# Substitutions in a minibinder against a bacterial CENP-V/GFA domain-containing protein

The target was a bacterial CENP-V/GFA domain-containing protein.

Target sequence: MLPHQPRHLLRWLSFNVRRMASAIEGGCLCGGVRYRLHVRPKQGSDCHCEDCRRASAAPYVTWCSVPSKAIEVLSGELRRVSYADRLRSFASCCGTPLFIQDEVSSEWIDVTVASLDDPKTFPPEVAIWTEDKLPWVKLDPSRRAFRRSRDENA

Starting binder: MIYFFSLSAAARRELILYLFEQGMSLEAAFAKLSPGASPREQRILRNRLKRYEDEGYRRAIRRRRQ

Backbone model:
């Protein structure tokens, strides 16, 4: 039903369009799982480690990080897998890898950038675990590469 | 000898960090912690050792500067 006053409709559309445009959401392949990030993610990385490669069946995975409390699953079910003291969450409906969290240091959670609705705004800042990089993958020379974890700068 | 995989995840992390803080090599730490581990557990142990090796050495450096 259209509003009686055109200005009211325009305010409604402007408010809701801004809200939708500022929301950081993502989901799985089939749409069965939807999630929202309540803060802008940080510390984007391309992880080449063997575990990430196997868990996503991909040569590397682009991650970004948010505080664990800043992520909300809006709909659908996750399948969580504990392996090597890491908890990986997959969409139960279609298997899309969505999250990884350290079981010990669990205040942060990493999100697959490729599962975000607008992944282009969250490029990786670095490549990590390049000691496990597959030989045909070329690194971006404009970004730092770490043989293992990013923490090598400290 | 304590079976490494009977420890909690937090205790495993701290034990690994301690061994590297004492200057132990990755292969020496593996030899110390792998007794009784299955092939699957050995792969996990090696993964966890690699994860914490540099942090353990950095802890040793920070302690010397205090």

All structures and binding outcomes here were computed, not measured.

## Variant 1: Ala10→Met, Arg12→Asn, Lys50→Leu

In the binder's first helix, Ala10 rested against target Val104 and Arg12 formed a salt bridge with target Asp85. In its third helix, Lys50 lay against target Trp129 and Arg148.

After these substitutions, the binder showed a large predicted loss in affinity relative to the starting design, which remained the baseline. No reliable binding mode emerged. Losing the salt bridge may have contributed, but the three effects could not be separated.

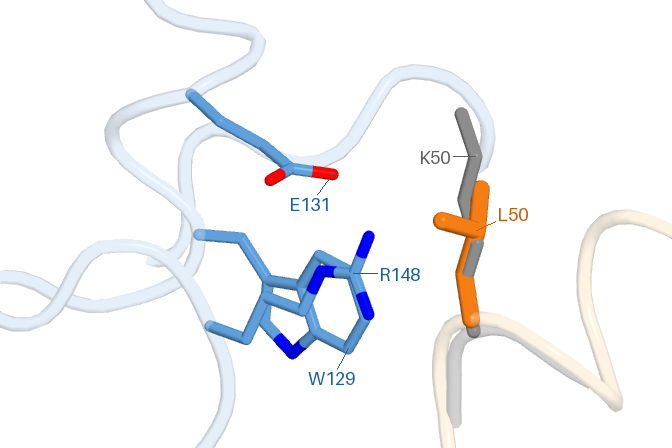
Lys50→Leu overlaid on the baseline pose near target Trp129, Glu131 and Arg148, with the old side chain gray, the new one orange and target residues blue. These views use one predicted model apiece and draw its polar contacts as dashes; only those that persist from model to model count as bonds in the text.

## Variant 2: Ala10→Glu, Arg13→Glu, Arg48→Leu, Asp54→Pro

Binder Ala10 and Arg13 both touched target Val104. In the third helix, Arg48 lay against target Ala84 and Asp85, and Asp54 grazed target Arg148.

This variant looked like a far worse binder than the baseline in the prediction, and its placement was uncertain. Proline probably disrupted the helix, and the glutamates may have been repelled by nearby target acids.

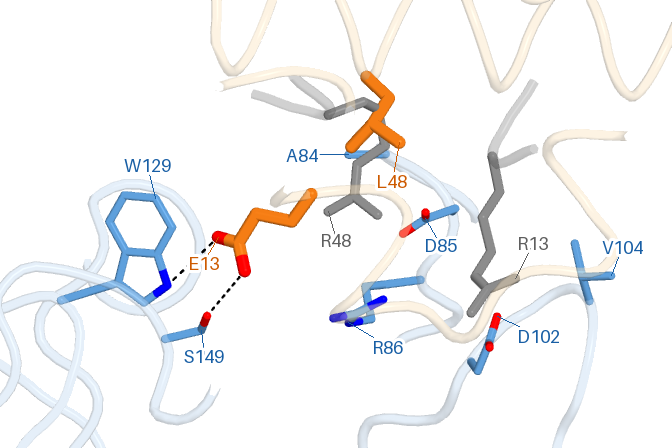
Arg48→Leu and Arg13→Glu, with target Ala84, Asp85, Arg86 and Val104.

## Variant 3: Ala9→Leu

Ala9, in the binder's first helix, sat against target Asp85.

With leucine there, interaction with the target was predicted to be strongly disfavoured. No dependable complex was available to inspect, but as a lone substitution it suggested that this spot had little room for a bulky hydrophobic group.

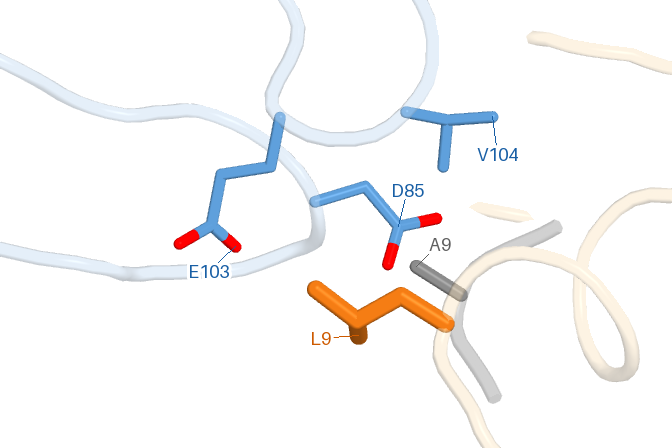
Ala9→Leu, with target Asp85, Glu103 and Val104.

## Variant 4: Arg48→Met

Besides touching target Ala84 and Asp85, binder Arg48 donated a hydrogen bond to the Ala84 backbone. It also sat near the positively charged target Arg86.

Relative to the baseline, Arg48→Met made the design a better predicted binder, and it was carried forward. Methionine kept the packing but gave up the hydrogen bond. Binder Arg51 now bonded to the Ala84 backbone and leaned on target Arg86, while binder Lys50 gained a backbone hydrogen bond with target Arg148. A neutral, flexible chain likely filled the same space with less repulsion.

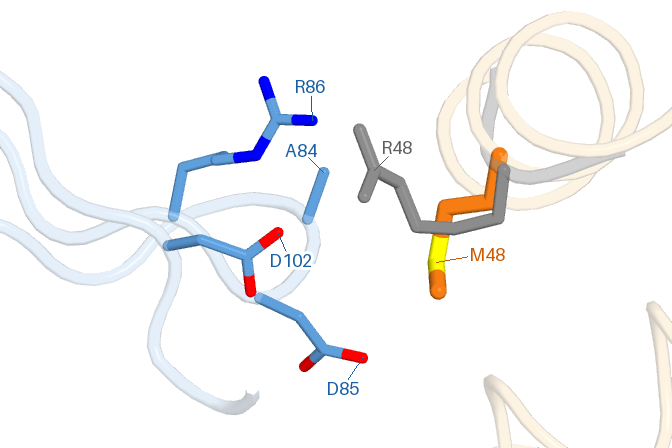
Arg48→Met, with target Ala84, Asp85 and Arg86.

## Variant 5: Lys50→Glu

Binder Lys50 lay along target Trp129 and Arg148, with a backbone hydrogen bond to the latter.

Predicted affinity worsened sharply on changing it to glutamate, and the binder could not be placed reliably. Target Glu131 was nearby, so this site probably preferred a positive charge despite the presence of Arg148.

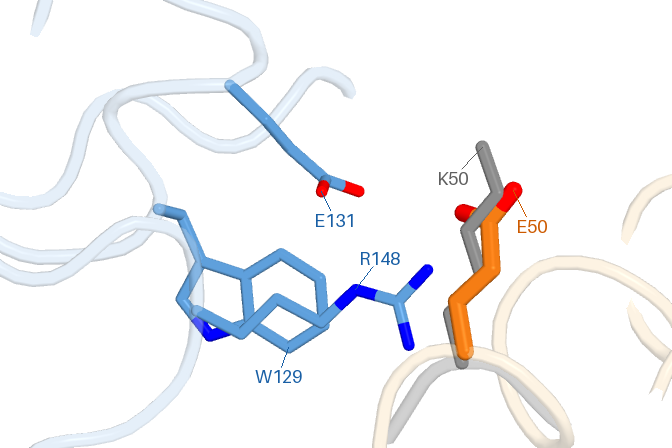
Lys50→Glu overlaid on the baseline pose, with target Trp129, Glu131 and Arg148.

## Variant 6: Ala10→Glu, Arg40→Glu, Ile44→Ala

Binder Ala10 now only brushed target Val104. In the third helix, Arg40 touched target Tyr83, and Ile44 covered target Tyr83 and Ala84.

With these substitutions, the binder was expected to grip the target far worse than the baseline. There was no trustworthy pose to explain why. Added negative charge was a plausible cause, though no substitution was tested alone.

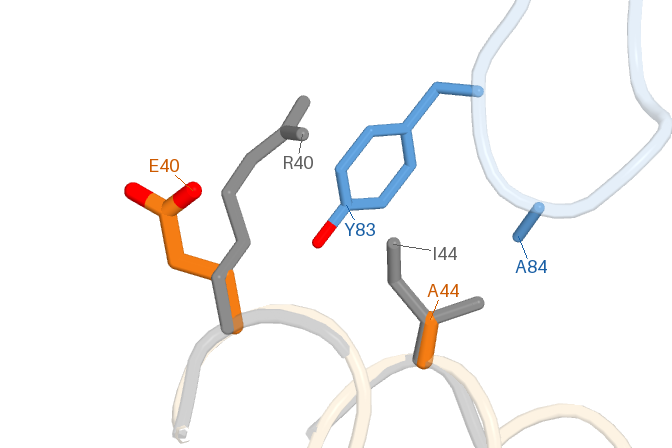
Ile44→Ala and Arg40→Glu overlaid on the baseline pose, with target Tyr83 and Ala84.

## Variant 7: Ile44→Met, Arg51→Glu, Tyr52→Glu, Glu53→Gly

All four positions were in the binder's third helix. Ile44 touched target Tyr83 and Ala84, Arg51 engaged target Ala84 and Arg86, Tyr52 skimmed target Asp102, and Glu53 paired with target Arg148.

After these changes, computed affinity fell far below the baseline's, with no well-defined complex. Likely costs included the Arg51 hydrogen bond, the Glu53 salt bridge and the helix stability that glycine tends to reduce.

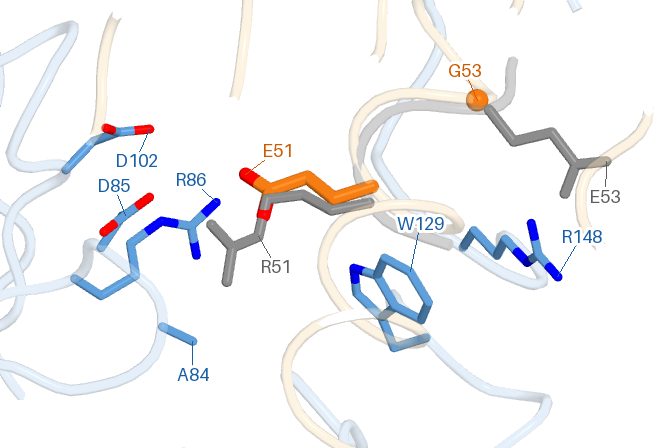
Arg51→Glu and Glu53→Gly overlaid on the baseline pose, with target Ala84, Arg86 and Arg148.

## Variant 8: Ser6→Ala, Asn47→Gln, Lys50→Arg

Binder Ser6 sat in a loop without lasting target contact. In the third helix, Asn47 hydrogen-bonded to target Asp51, and Lys50 lay against target Trp129 and Arg148.

This variant looked like a better binder in the prediction and became the baseline. Ala6 still made no lasting contact, and Gln47 packed against Asp51 without the hydrogen bond. Arg50 kept the lysine's contacts and added salt bridges to target Glu131 and Asp132, although it sat near the like charge of Arg148. Arginine's longer reach and broad charged group offered the likeliest explanation, but its contribution was not isolated.

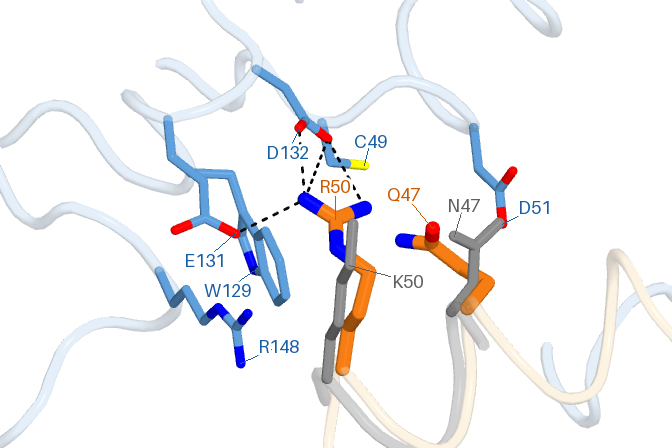
Lys50→Arg and Asn47→Gln, with target Asp51, Trp129, Glu131, Asp132 and Arg148.

## Variant 9: Arg12→Tyr, Arg43→His, Met48→Thr, Arg50→Phe

Binder Arg12 paired with target Asp85, and binder Arg50 with target Glu131 and Asp132. Met48 covered target Ala84 and Asp85, while Arg43, in the third helix, had no steady partner.

Under this variant, the modelled interaction was heavily disfavoured, and no credible pose was found. Aromatic rings could not replace the arginines' salt bridges, which may account for much of the loss.

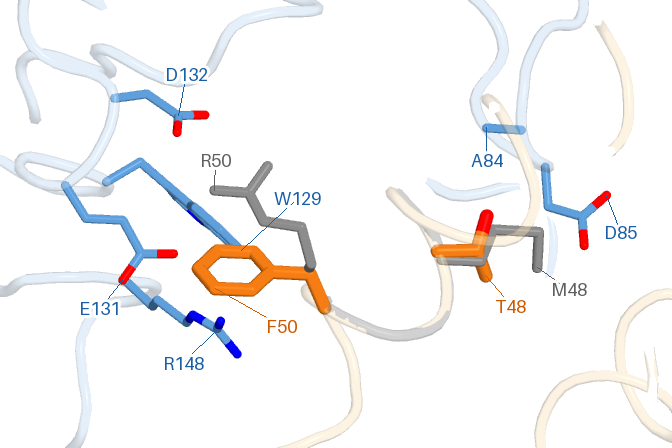
Arg50→Phe and Met48→Thr overlaid on the baseline pose, with target Ala84, Asp85, Trp129, Glu131 and Asp132.

## Variant 10: Ala9→Ser, Ala29→Val, Gln47→Arg

Binder Ala9 touched target Asp85, and Gln47 touched target Asp51. Ala29, in the binder's second helix, had no regular contact.

Relative to the baseline, these substitutions made a poorer predicted binder. Yet Ser9 gained hydrogen bonds to target Asp85 and Glu103, and Arg47 formed salt bridges with target Glu50 and Asp51. The contacts did not explain the loss, though polar pairs do not always repay the cost of shedding water.

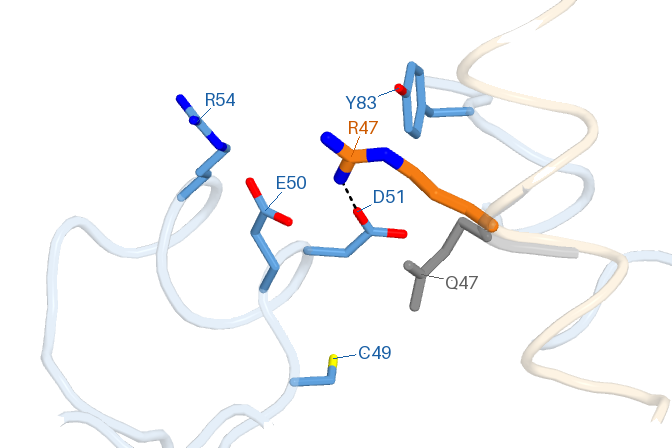
Gln47→Arg, with target Glu50, Asp51, Arg54 and Tyr83.

## Variant 11: Arg43→Trp

Binder Arg43 had no persistent contact with the target.

Predicted affinity worsened with tryptophan in its place. Trp43 lay against target Glu50 and hydrogen-bonded to target Tyr83, but binder Arg50 lost its packing against target Arg148. The ring may have nudged the helix, or removing a positive charge near Glu50 may have outweighed the new contacts.

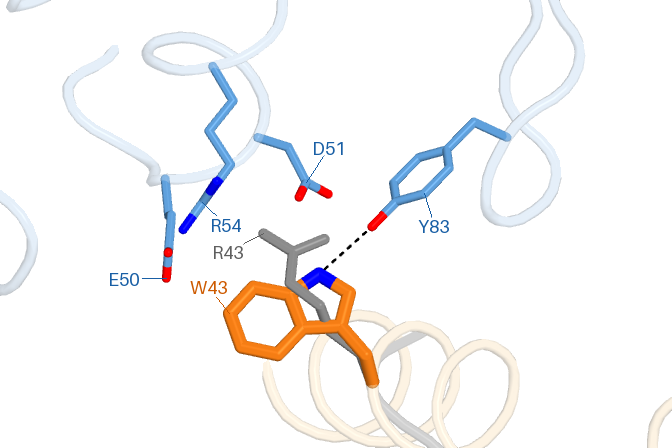
Arg43→Trp, with target Glu50, Asp51, Arg54 and Tyr83.

## Variant 12: Ala9→Ile, Arg12→Leu, Met48→Arg, Arg50→Gly

Binder Ala9, Arg12 and Met48 all met target Asp85, while Arg50 engaged target Trp129, Glu131, Asp132 and Arg148.

With these substitutions, the binder was predicted to grip far more weakly, and its position was unresolved. The changes probably compounded: they added bulk at position 9, removed salt-bridging side chains and reversed the helpful substitution at 48.

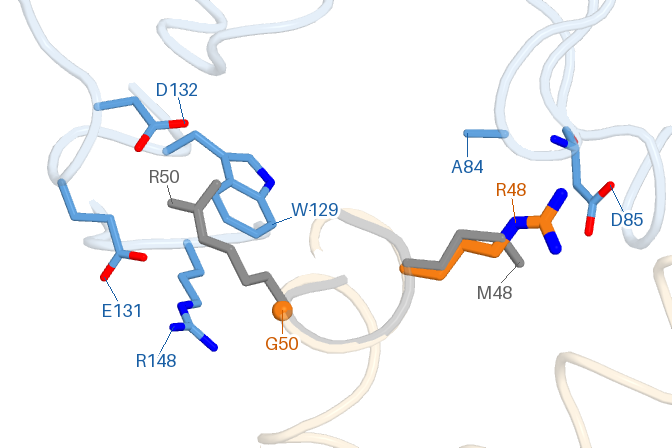
Arg50→Gly and Met48→Arg overlaid on the baseline pose, with target Ala84, Asp85, Trp129, Glu131 and Asp132.

## Variant 13: Arg12→Lys, Arg40→Asp, Gln47→Arg, Glu53→Ala

Binder Arg12 and Glu53 formed salt bridges with target Asp85 and Arg148, respectively. Arg40 grazed target Tyr83, and Gln47 rested on target Asp51.

After these substitutions, the binder showed a large computed loss in affinity against the baseline. The pose shifted, Lys12 scarcely reached Asp85, and Asp40 and Ala53 had no steady partners. Binder Ala9 and Arg50 also lost packing against Asp85 and Arg148, respectively. Arg47 paired with target Glu50 and Asp51 but approached the positive target Arg54, and apparently could not compensate.

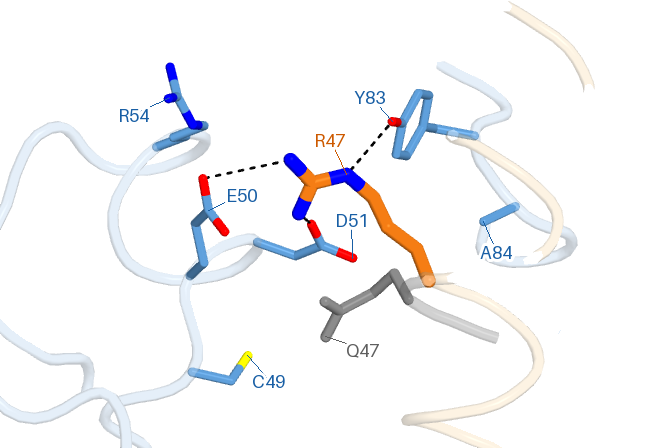
Gln47→Arg, with target Glu50, Asp51, Arg54, Tyr83 and Ala84.

## Variant 14: Ala10→Glu, Phe20→Leu, Gln47→Arg, Glu53→Gly

In the binder's first helix, Ala10 brushed target Val104 and Phe20 made no lasting contact. Gln47 touched target Asp51, and Glu53 paired with target Arg148.

This variant looked like a much worse binder than the baseline when modelled. Glu10 and Leu20 added no contacts, and Arg47 again met target Glu50 and Asp51 near Arg54. The Glu53 salt bridge vanished, as did binder Arg50's packing and backbone bond with Arg148. Binder Tyr52 and Asp54 gained hydrogen bonds to target Asp85 and Ser149, but the losses at Arg148 may have mattered more.

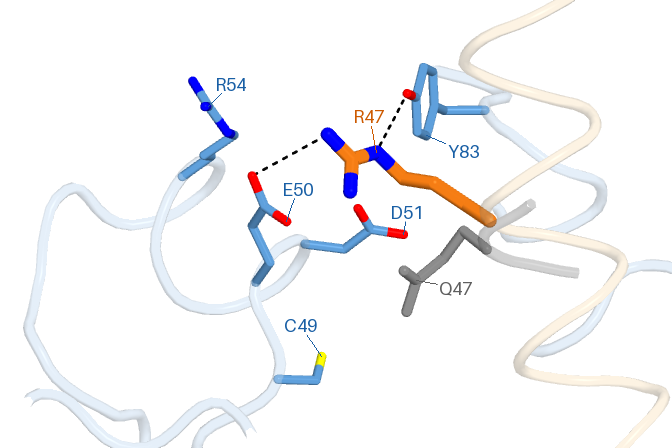
Gln47→Arg, with target Cys49, Glu50, Asp51, Arg54 and Tyr83.

## Variant 15: Ala10→Glu, Ile44→Val, Met48→Ile, Arg63→His

Binder Ile44 covered target Tyr83 and Ala84, and Met48 covered target Ala84 and Asp85. Ala10 skimmed target Val104, and Arg63, late in the third helix, had no steady partner.

Under this variant, interaction with the target was predicted to be disfavoured. Contacts at positions 10, 44 and 63 were unchanged, but Ile48 no longer reached Asp85, and binder Arg58 lost packing against target Asp151. Shorter, branched isoleucine was probably a poor stand-in for methionine.

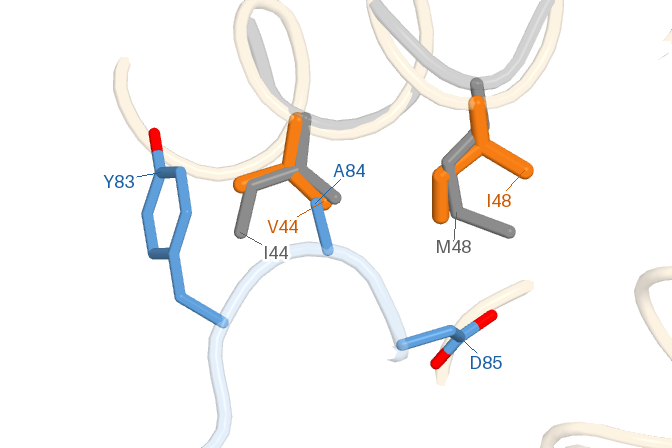
Ile44→Val and Met48→Ile, with target Tyr83, Ala84 and Asp85.

## Variant 16: Ala9→Ser, Ile44→Val, Met48→Ile, Tyr57→Phe

Binder Ala9, Ile44 and Met48 lined the target stretch from Tyr83 to Asp85. Tyr57, in the third helix, made no regular contact.

Relative to the baseline, this set made a far poorer predicted binder. Ser9 again hydrogen-bonded to target Asp85 and Glu103, Val44 kept its packing, and Phe57 gained nothing. Ile48 and binder Arg58 lost the same contacts as in variant 15. Serine had now appeared in two losing variants, but the contacts did not explain the size of this drop.

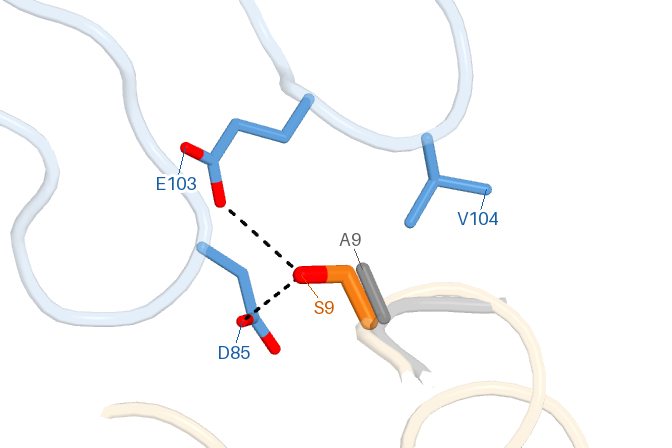
Ala9→Ser, with target Asp85, Glu103 and Val104.

## Variant 17: Ile44→Ala, Gln47→Phe, Arg58→Met, Ala60→Leu

In the binder's third helix, Ile44 touched target Tyr83 and Ala84, and Gln47 touched target Asp51. Arg58 packed and formed a salt bridge with target Asp151, while Ala60 had no lasting contact.

With these substitutions, the binder was predicted to grip the target better than the baseline, and all four were kept. Ala44 retained its packing and added a backbone hydrogen bond with Tyr83, and Phe47 spread across target Glu50, Asp51 and Tyr83. Met58 stayed against Asp151 without the salt bridge, and Leu60 found no partner.

Elsewhere, binder Arg40 gained packing and a backbone bond with Tyr83, and Arg43 met target Arg54. Binder Ala9 and Arg50 lost packing against target Asp85 and Arg148, respectively. A small residue at 44 beside a ring at 47 may have seated Tyr83 closer to the helix, though neither was tested alone.

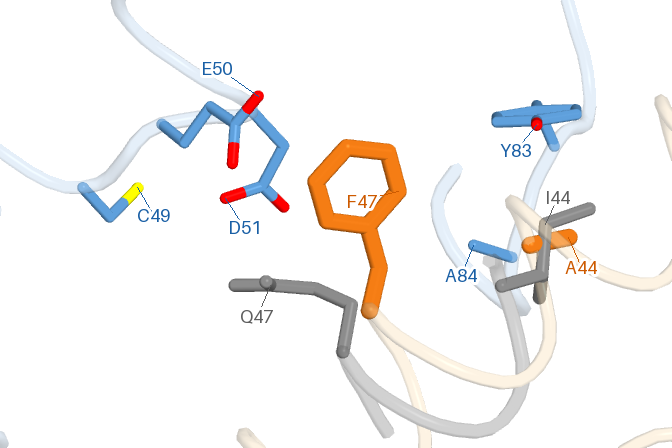
Gln47→Phe and Ile44→Ala, with target Glu50, Asp51, Tyr83 and Ala84.

## The final design and what this target wants

Variant 17 was the best overall, with a confidently modelled interface and far better predicted binding than the start. It carried Ser6→Ala, Ile44→Ala, Asn47→Phe (by way of glutamine), Arg48→Met, Lys50→Arg, Arg58→Met and Ala60→Leu.

Final binder: MIYFFALSAAARRELILYLFEQGMSLEAAFAKLSPGASPREQRALRFMLRRYEDEGYMRLIRRRRQ

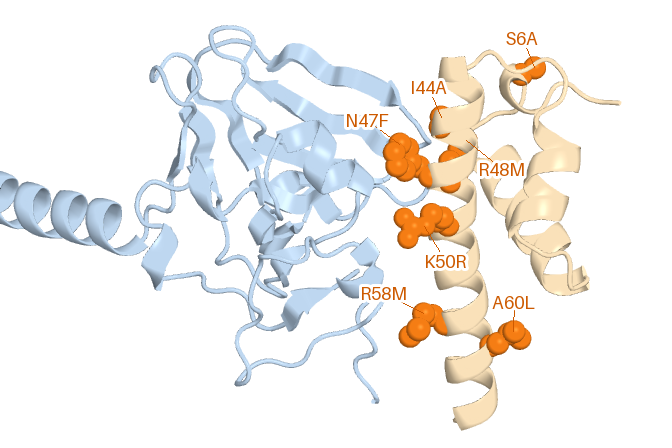
The whole final complex, with the target pale blue, the binder pale orange and side chains that differ from the start as orange spheres.

The predictions favoured an interface carried mainly by the binder's third helix. Against target Ala84 and Asp85, they preferred neutral, flexible methionine at 48, the only gain traced to a single substitution. Around target Tyr83, they favoured small Ala44 together with aromatic Phe47.

Matched charges surrounded that patch: binder Arg12 with target Asp85, binder Arg50 with target Glu131 and Asp132, and binder Glu53 with target Arg148. In the final model, binder Arg43, Arg51 and Arg65 also paired with target Glu50, Asp51 and Asp151, respectively.

The clearest things to avoid were leucine at binder position 9, tryptophan at 43 and glutamate at 50, each of which lowered predicted binding alone. Glutamate at 10, arginine at 47, branched residues at 48 and replacements of Arg12 or Glu53 appeared only in losing combinations, so the case against them was less direct. Extra polar contacts did not guarantee a gain, and the predictions favoured designs that kept positions 12 and 50 positive and 53 negative while refining the packing between them.